The target is a bacterial DUF2267 domain-containing protein.

Target sequence: MPVPVEYQRASDDFYRYLIDARDTAGLWSTHVTYTMTQGVFQTFRRRLSTEDAIAFANVLPICLKALFVTDWNTNEPQKPFETREEMTKEVKSLRREHNFSTETAIRDVATVLRRYVDEEAFDRVLAQLPDGAFDFWEV

Starting binder sequence: DEDEEEEEELEEFREEIRKGLNELLERFYEKQKSGKLSNEEQIDYYQEIGSLLNMIPLVDKRLDEIRSQ

In silico complex, binder last:
Amino acid sequence: MPVPVEYQRASDDFYRYLIDARDTAGLWSTHVTYTMTQGVFQTFRRRLSTEDAIAFANVLPICLKALFVTDWNTNEPQKPFETREEMTKEVKSLRREHNFSTETAIRDVATVLRRYVDEEAFDRVLAQLPDGAFDFWEV
Amino acid sequence: DEDEEEEEELEEFREEIRKGLNELLERFYEKQKSGKLSNEEQIDYYQEIGSLLNMIPLVDKRLDEIRSQ
């Protein structure tokens, strides 16, 4: 077998994630769920150094890893972790016209994402990231 | 009609995106198993994959608009 099953099924697994997250968040379409996931990822990523962001991305499924690193300006100043309320406002600001993320967006993405990762590896990498990173993904 | 034709063209484009994504993932796997990719090179590959992914919501949004008319 020249290509692992994970790579062969990567796009289908990504759509499965989107459907699961749509249903969990109570959204009507996968395209708005896509934007919600982007917002959560970009909000979290902005609090990490480049090396820490890569370490986190490595525990993600392939297409979610790709989404996590998309549109990444590594020259932007790193931001501190803030309250979930403040960071949720940041999530909702991404592409305002197309963003229908809810007040529970971070929790909903975290709930679903944990179903698609090795949770032990996920928690292990978060414990090595700056303070606030573990709490960001707390369900 | 024109909406029916647009819908079919969008579905074909969506399938072309899926095929392109799978081909890109195969190429990335072949290079990654060599063990010679730096972190920067891996990021570049994932960003190329992400560029294809970003086209999906644009297509799906237009399909939803046509189907809800």

All structures and binding outcomes here are computed predictions, not measurements.

## Round 1: L25I

What happens when Leu25, in the binder's first helix, becomes isoleucine?

Result: L25I ranks far higher and becomes the baseline. Leu25 packs against target Ile62, whereas Ile25 also reaches target Tyr7 and Ala10. Binder Tyr46 gains contact with Ile62 too. Both side chains are hydrophobic and equal in size, so isoleucine's branch near the backbone probably fits this nonpolar patch better.

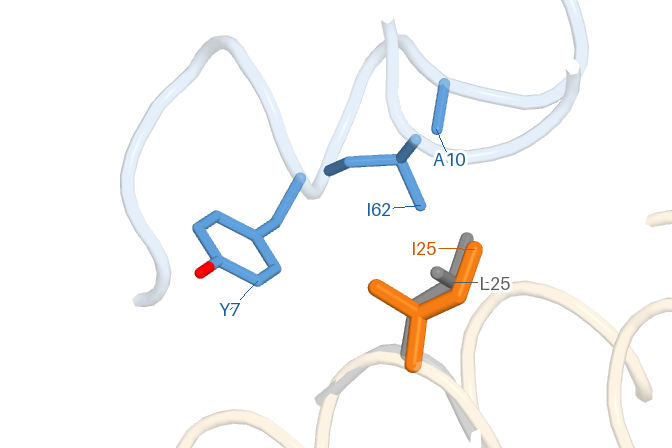
L25I beside target Tyr7, Ala10 and Ile62, with the old side chain gray, the new one orange and target residues blue. The close-ups each come from a single predicted structure, whose polar contacts are dashed; the text counts only contacts that most of the models share.

## Round 2: I25M

How does methionine fare at the same position?

Result: I25M ranks far lower, so Ile25 stays. The variant has no reliable modelled pose to compare with isoleucine's packing against target Tyr7, Ala10 and Ile62. Methionine is hydrophobic too, but longer and more flexible, which suggests that shape matters here.

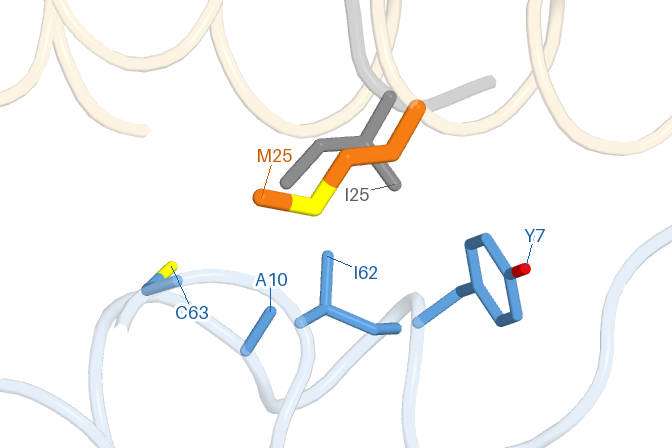
I25M with target Tyr7, Ala10, Ile62 and Cys63.

## Round 3: P57L

What does leucine do in place of Pro57, in the binder's second helix?

Result: P57L is predicted to be strongly deleterious. Pro57 rests against target His31 and Tyr34, while the leucine variant cannot be placed confidently. The bulkier side chain may not fit against these rings.

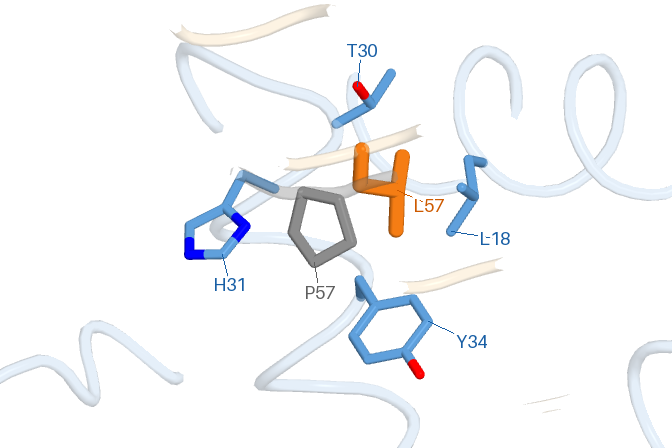
P57L with target Leu18, Thr30, His31 and Tyr34.

## Round 4: Q47K

What follows from replacing Gln47, in the second helix, with lysine?

Result: The design ranks far lower. Gln47 packs against target Val69 and hydrogen-bonds to its backbone, but Lys47 only grazes Val69 and target Trp72. Binder Tyr46 picks up contact with Val69. The likely cost is losing a well-placed neutral amide, whose bond the charged lysine does not reproduce.

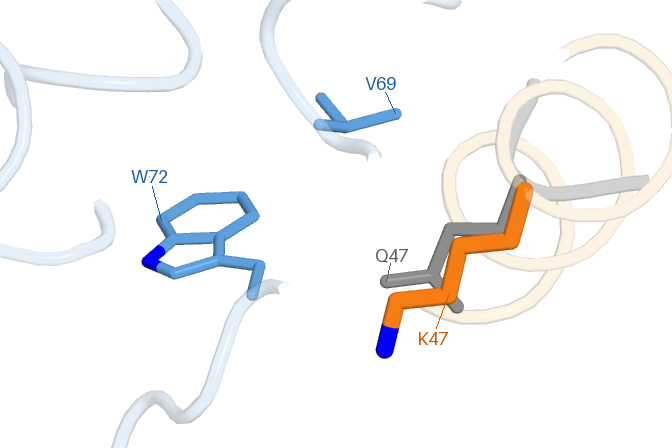
Q47K with target Val69 and Trp72.

## Round 5: N22T

How does threonine compare with Asn22 in the first helix?

Result: N22T ranks far below the baseline. Asn22 only brushes target Gln8 and Ser11 here, although it hydrogen-bonds to Ser11 in the starting design. With threonine, the pose is uncertain. Its shorter reach might matter, but such light contacts do not explain so large a drop.

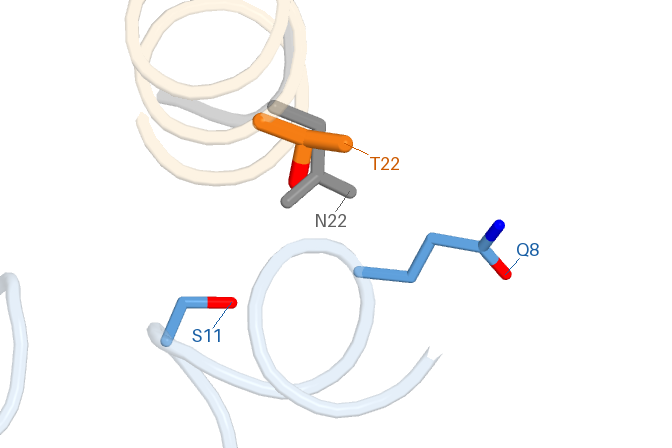
N22T with target Gln8 and Ser11.

## Round 6: I56E

What is the effect of glutamate in place of Ile56, in the second helix?

Result: The prediction for I56E is strongly deleterious. Ile56 packs against target Phe14, and the variant yields no dependable pose. A carboxylate is probably a poor substitute for a hydrophobic side chain beside this aromatic ring.

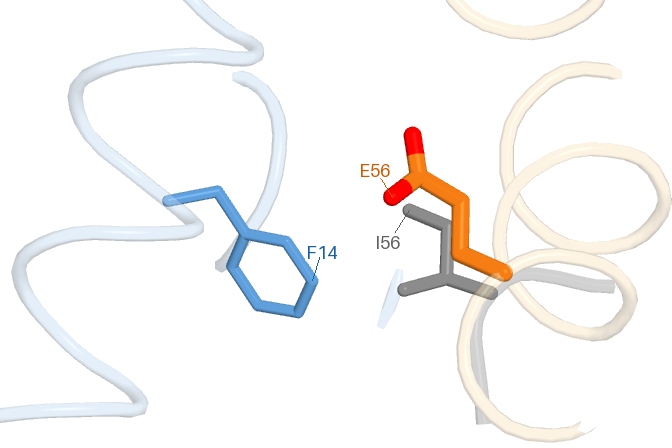
I56E with target Phe14.

## Round 7: I56A

And what about alanine at position 56?

Result: I56A also ranks far lower, again without a trustworthy pose. Alanine is uncharged, so charge alone cannot account for both results. Each mutation removes the hydrophobic bulk that meets target Phe14, which is plausibly what this position needs.

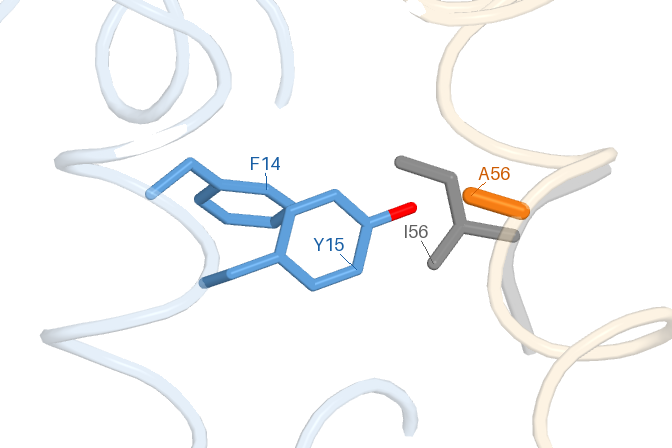
I56A with target Phe14 and Tyr15.

## Round 8: S51T

What happens when Ser51, in the second helix, becomes threonine?

Result: This mutation is predicted to be strongly deleterious. Ser51 makes only glancing contact with target Thr70, yet adding a methyl group leaves the complex without a credible pose. The contacts do not explain why.

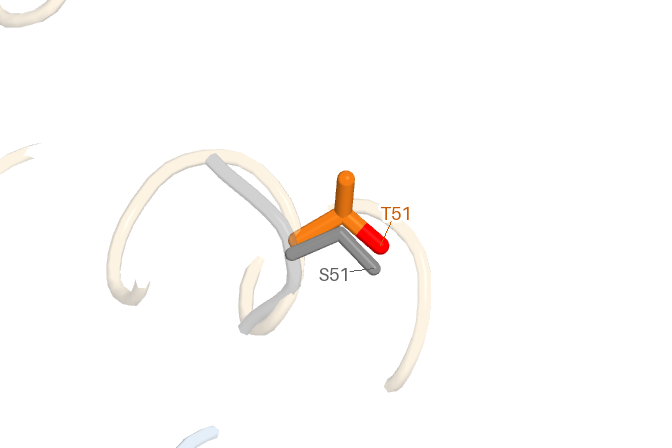
S51T, with no target residue close enough to be drawn.

## Round 9: Q32E

How does the design respond when Gln32, in the first helix, becomes glutamate?

Result: Q32E ranks higher and joins L25I in the baseline. Both glutamine and glutamate hydrogen-bond to target Tyr7. The partner is unchanged, but a charged carboxylate may accept a bond from the tyrosine hydroxyl better than an amide does.

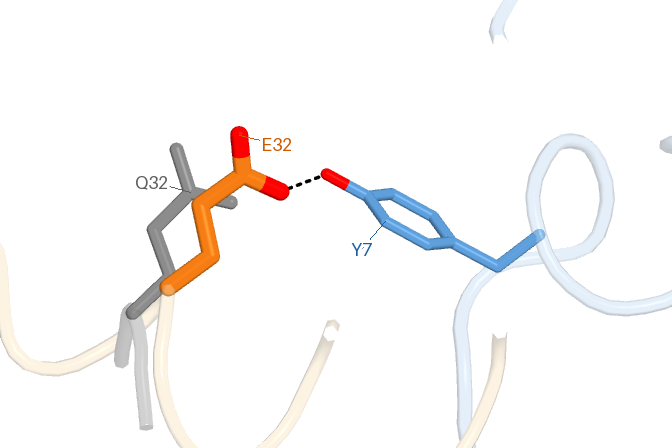
Q32E with target Tyr7.

## Round 10: G20Q

What does glutamine do in place of Gly20, in the first helix?

Result: G20Q is predicted to be neutral and is not kept. Neither residue contacts the target consistently, which may explain the tolerance. Binder Ile56 loses its packing against target Phe14, with no evident cost.

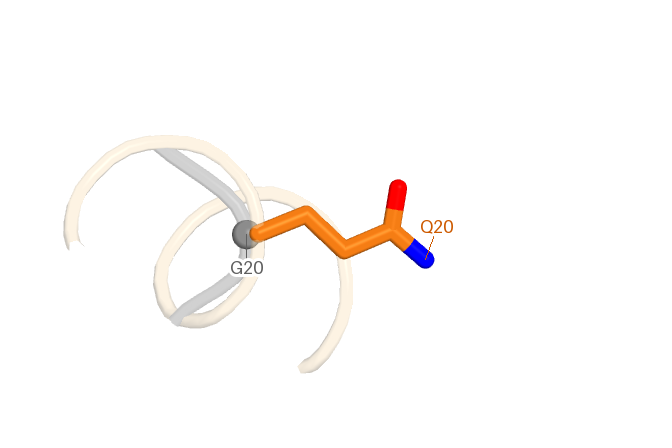
G20Q, with no target residue near enough to show.

## Round 11: Y46I

How does isoleucine compare with Tyr46 in the second helix?

Result: Y46I ranks lower. Like tyrosine, isoleucine packs against target Ile62, Lys65 and Ala66, and it adds Val69. Binder Phe28 also gains contact with target Tyr7 and Ile62, as does binder Ile49 with Ile62. These additions do not explain the decline. Tyrosine's broad ring may simply cover this surface better.

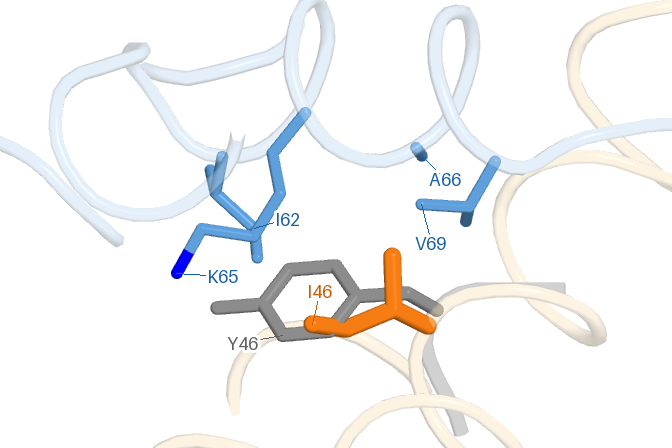
Y46I with target Ile62, Lys65, Ala66 and Val69.

## Round 12: P57N

What happens when binder Pro57 becomes asparagine?

Result: P57N is predicted to be beneficial and is carried forward. Asn57 keeps the packing against target His31 and Tyr34, and binder Lys61 gains contact with target His98. However, binder Leu53 loses its backbone hydrogen bond to Tyr34, and binder Asn54 loses side-chain bonds to target Tyr34 and Gln38.

Removing proline may relax the helix, but leucine removes it too and ranks far lower. Asparagine's smaller, polar side chain probably suits the site better.

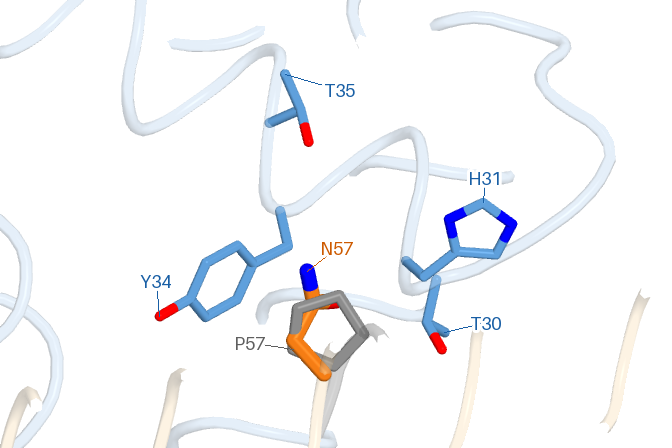
P57N with target Thr30, His31, Tyr34 and Thr35.

## Round 13: Y29W

What is the effect of exchanging Tyr29, in the first helix, for tryptophan?

Result: Y29W ranks about level with the baseline, which keeps tyrosine. Both rings lie against target Val3, Pro4 and Tyr7, and tryptophan extends to Met1 and Pro2. Those residues sit at the target's possibly mobile chain end, so covering them may add little.

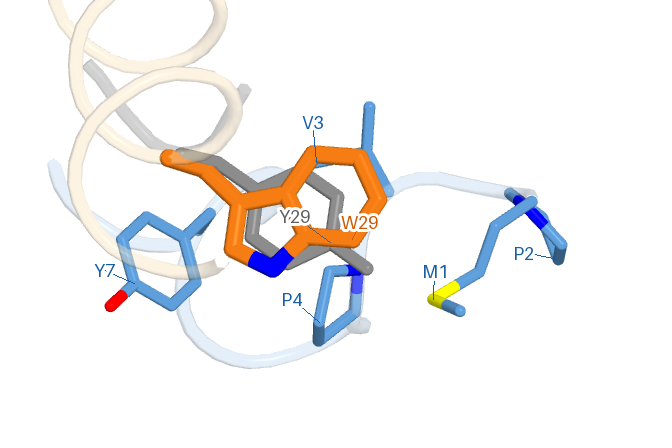
Y29W with target Met1, Pro2, Val3, Pro4 and Tyr7.

## Round 14: I43L

How does leucine fare in place of Ile43, in the second helix?

Result: The change is predicted to be neutral, and Ile43 remains. Packing shifts from target Ile54 to target Val69, while binder Gln47 loses its packing and backbone hydrogen bond with Val69. Leucine's new contact may offset these losses, and that bond appears dispensable in this setting.

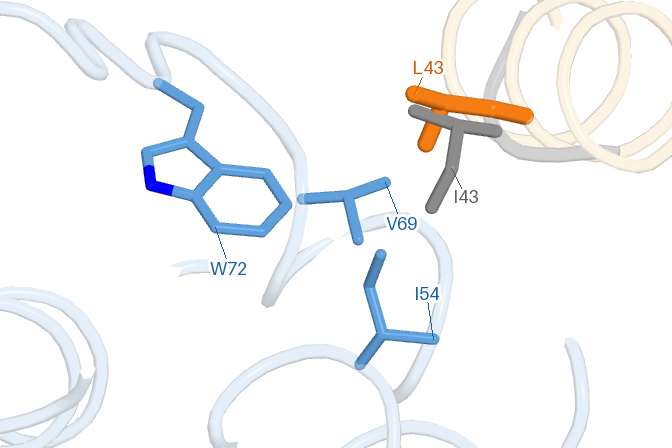
I43L with target Ile54, Val69 and Trp72.

## Round 15: N54G

What follows when Asn54, in the second helix, becomes glycine?

Result: N54G ranks about the same and is not adopted. The backbone hydrogen bond with target Tyr34 survives, although binder Lys61 no longer packs against target His98. Asn54's side-chain bonds are already absent after P57N, so there is probably little left to lose.

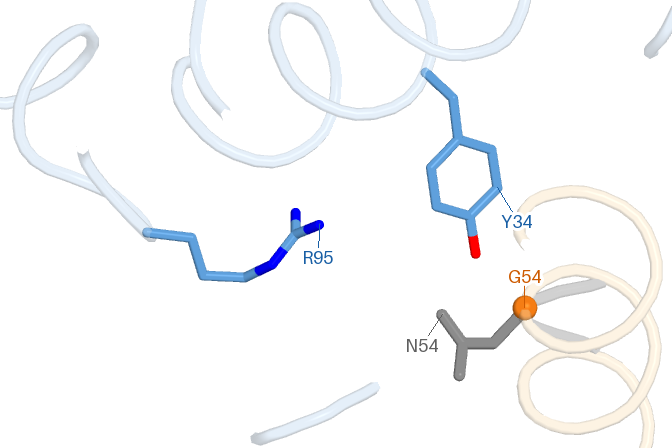
N54G with target Tyr34 and Arg95.

## Round 16: Y29G

What does glycine do in place of binder Tyr29?

Result: Y29G ranks lower. Tyrosine's packing against target Val3, Pro4 and Tyr7 dwindles to faint contact with Val3 and Tyr7. Binder Glu30 gains contact with Val3, but binder Gln47 loses its bond and packing with target Val69. Since tryptophan is tolerated, this site seems to favor a large ring.

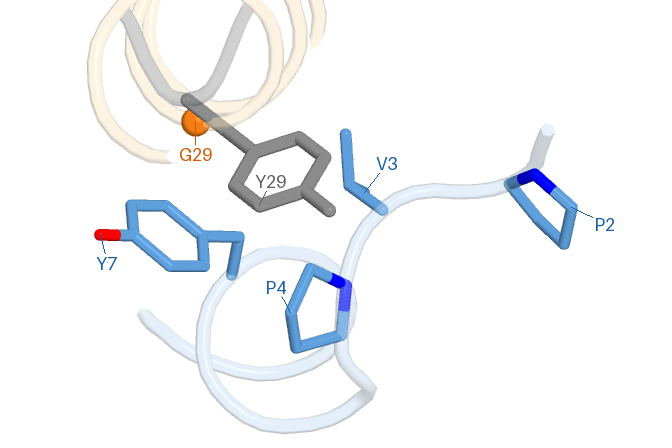
Y29G with target Pro2, Val3, Pro4 and Tyr7.

## Round 17: Y46R

How does arginine compare with binder Tyr46?

Result: A strongly deleterious effect is predicted for Y46R. In this baseline, Tyr46 packs against target Ile62, Lys65 and Ala66 and hydrogen-bonds to Lys65. The arginine variant cannot be positioned reliably. Like isoleucine, it lacks the aromatic ring, and its positive charge near Lys65 may add a further penalty.

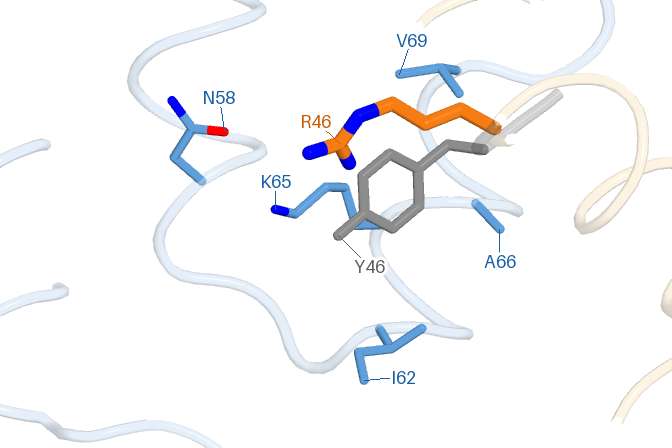
Y46R laid onto the baseline's pose, with target Asn58, Ile62, Lys65, Ala66 and Val69.

## Round 18: K33G

What happens when Lys33, in the first helix, becomes glycine?

Result: K33G ranks below the baseline. Lysine only skims target Met1, and glycine makes no consistent contact. Binder Lys61 also loses its packing against target His98, but that happens with the neutral N54G too. The contacts explain little, and glycine may instead destabilize the helix here.

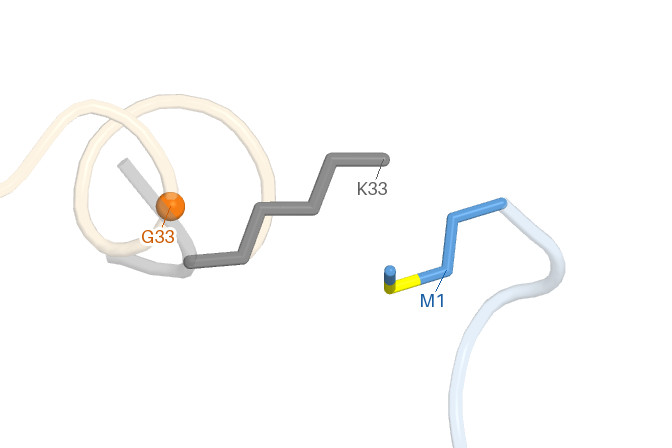
K33G with target Met1.

## Round 19: E26L

What is the effect of leucine in place of Glu26, in the first helix?

Result: E26L is predicted to be deleterious, so Glu26 stays. Both side chains pack against target Val3, leaving the decline unexplained by contacts. Glutamate may suit a partly exposed edge, where its carbon chain can touch valine while its charge stays in water.

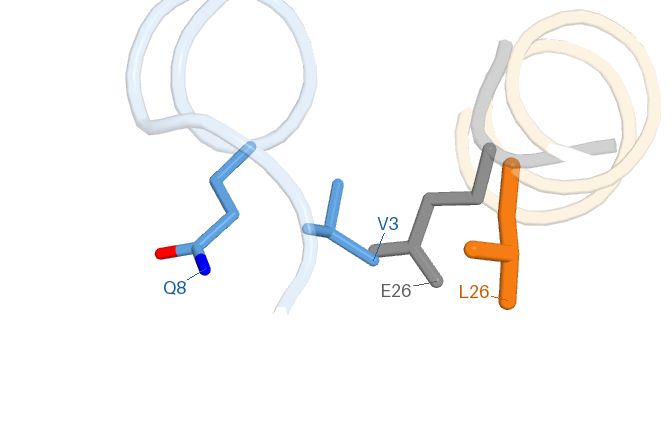
E26L with target Val3 and Gln8.

## What the predictions favor

The best design carries L25I, Q32E and P57N. It ranks far higher than the starting design and has a confidently predicted interface.

Final binder sequence: DEDEEEEEELEEFREEIRKGLNELIERFYEKEKSGKLSNEEQIDYYQEIGSLLNMINLVDKRLDEIRSQ

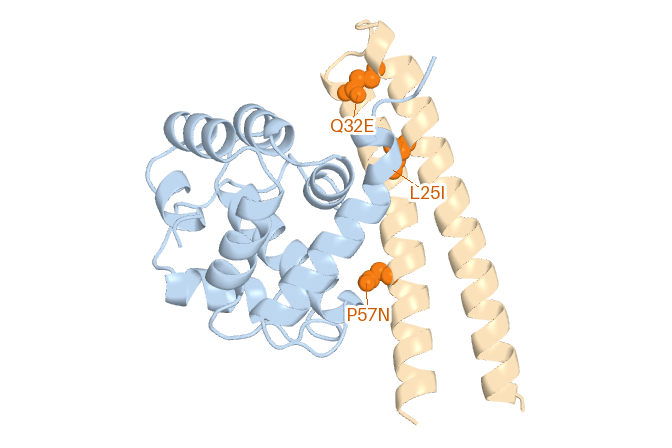
The final complex, with the target pale blue, the binder pale orange and the side chains that differ from the start as orange spheres.

On the binder's first helix, the predictions favor isoleucine at 25 against target Tyr7 and Ala10, a large aromatic at 29 over Val3, Pro4 and Tyr7, and glutamate at 32 bonding to Tyr7. Asn22, which bonds to target Ser11, is worth keeping, as are Glu26 and Lys33.

On the second helix, they favor tyrosine at 46 against target Ile62, Lys65 and Ala66, glutamine at 47 beside Val69, hydrophobic bulk at 56 near Phe14 and Tyr15, and asparagine at 57 against His31 and Tyr34. Binder Leu21, Ile49, Leu53, Lys61 and Asp64 also contact the target, but their preferences are untested. Positions 20, 43 and 54 tolerate the substitutions tried.

The predictions argue against positive charge at 46 or 47, glutamate or alanine at 56, glycine at 29 or 33, threonine at 22 or 51, methionine at 25, and leucine at 26 or 57. Overall, they favor side chains of the right shape and polarity over those that merely touch more of the target.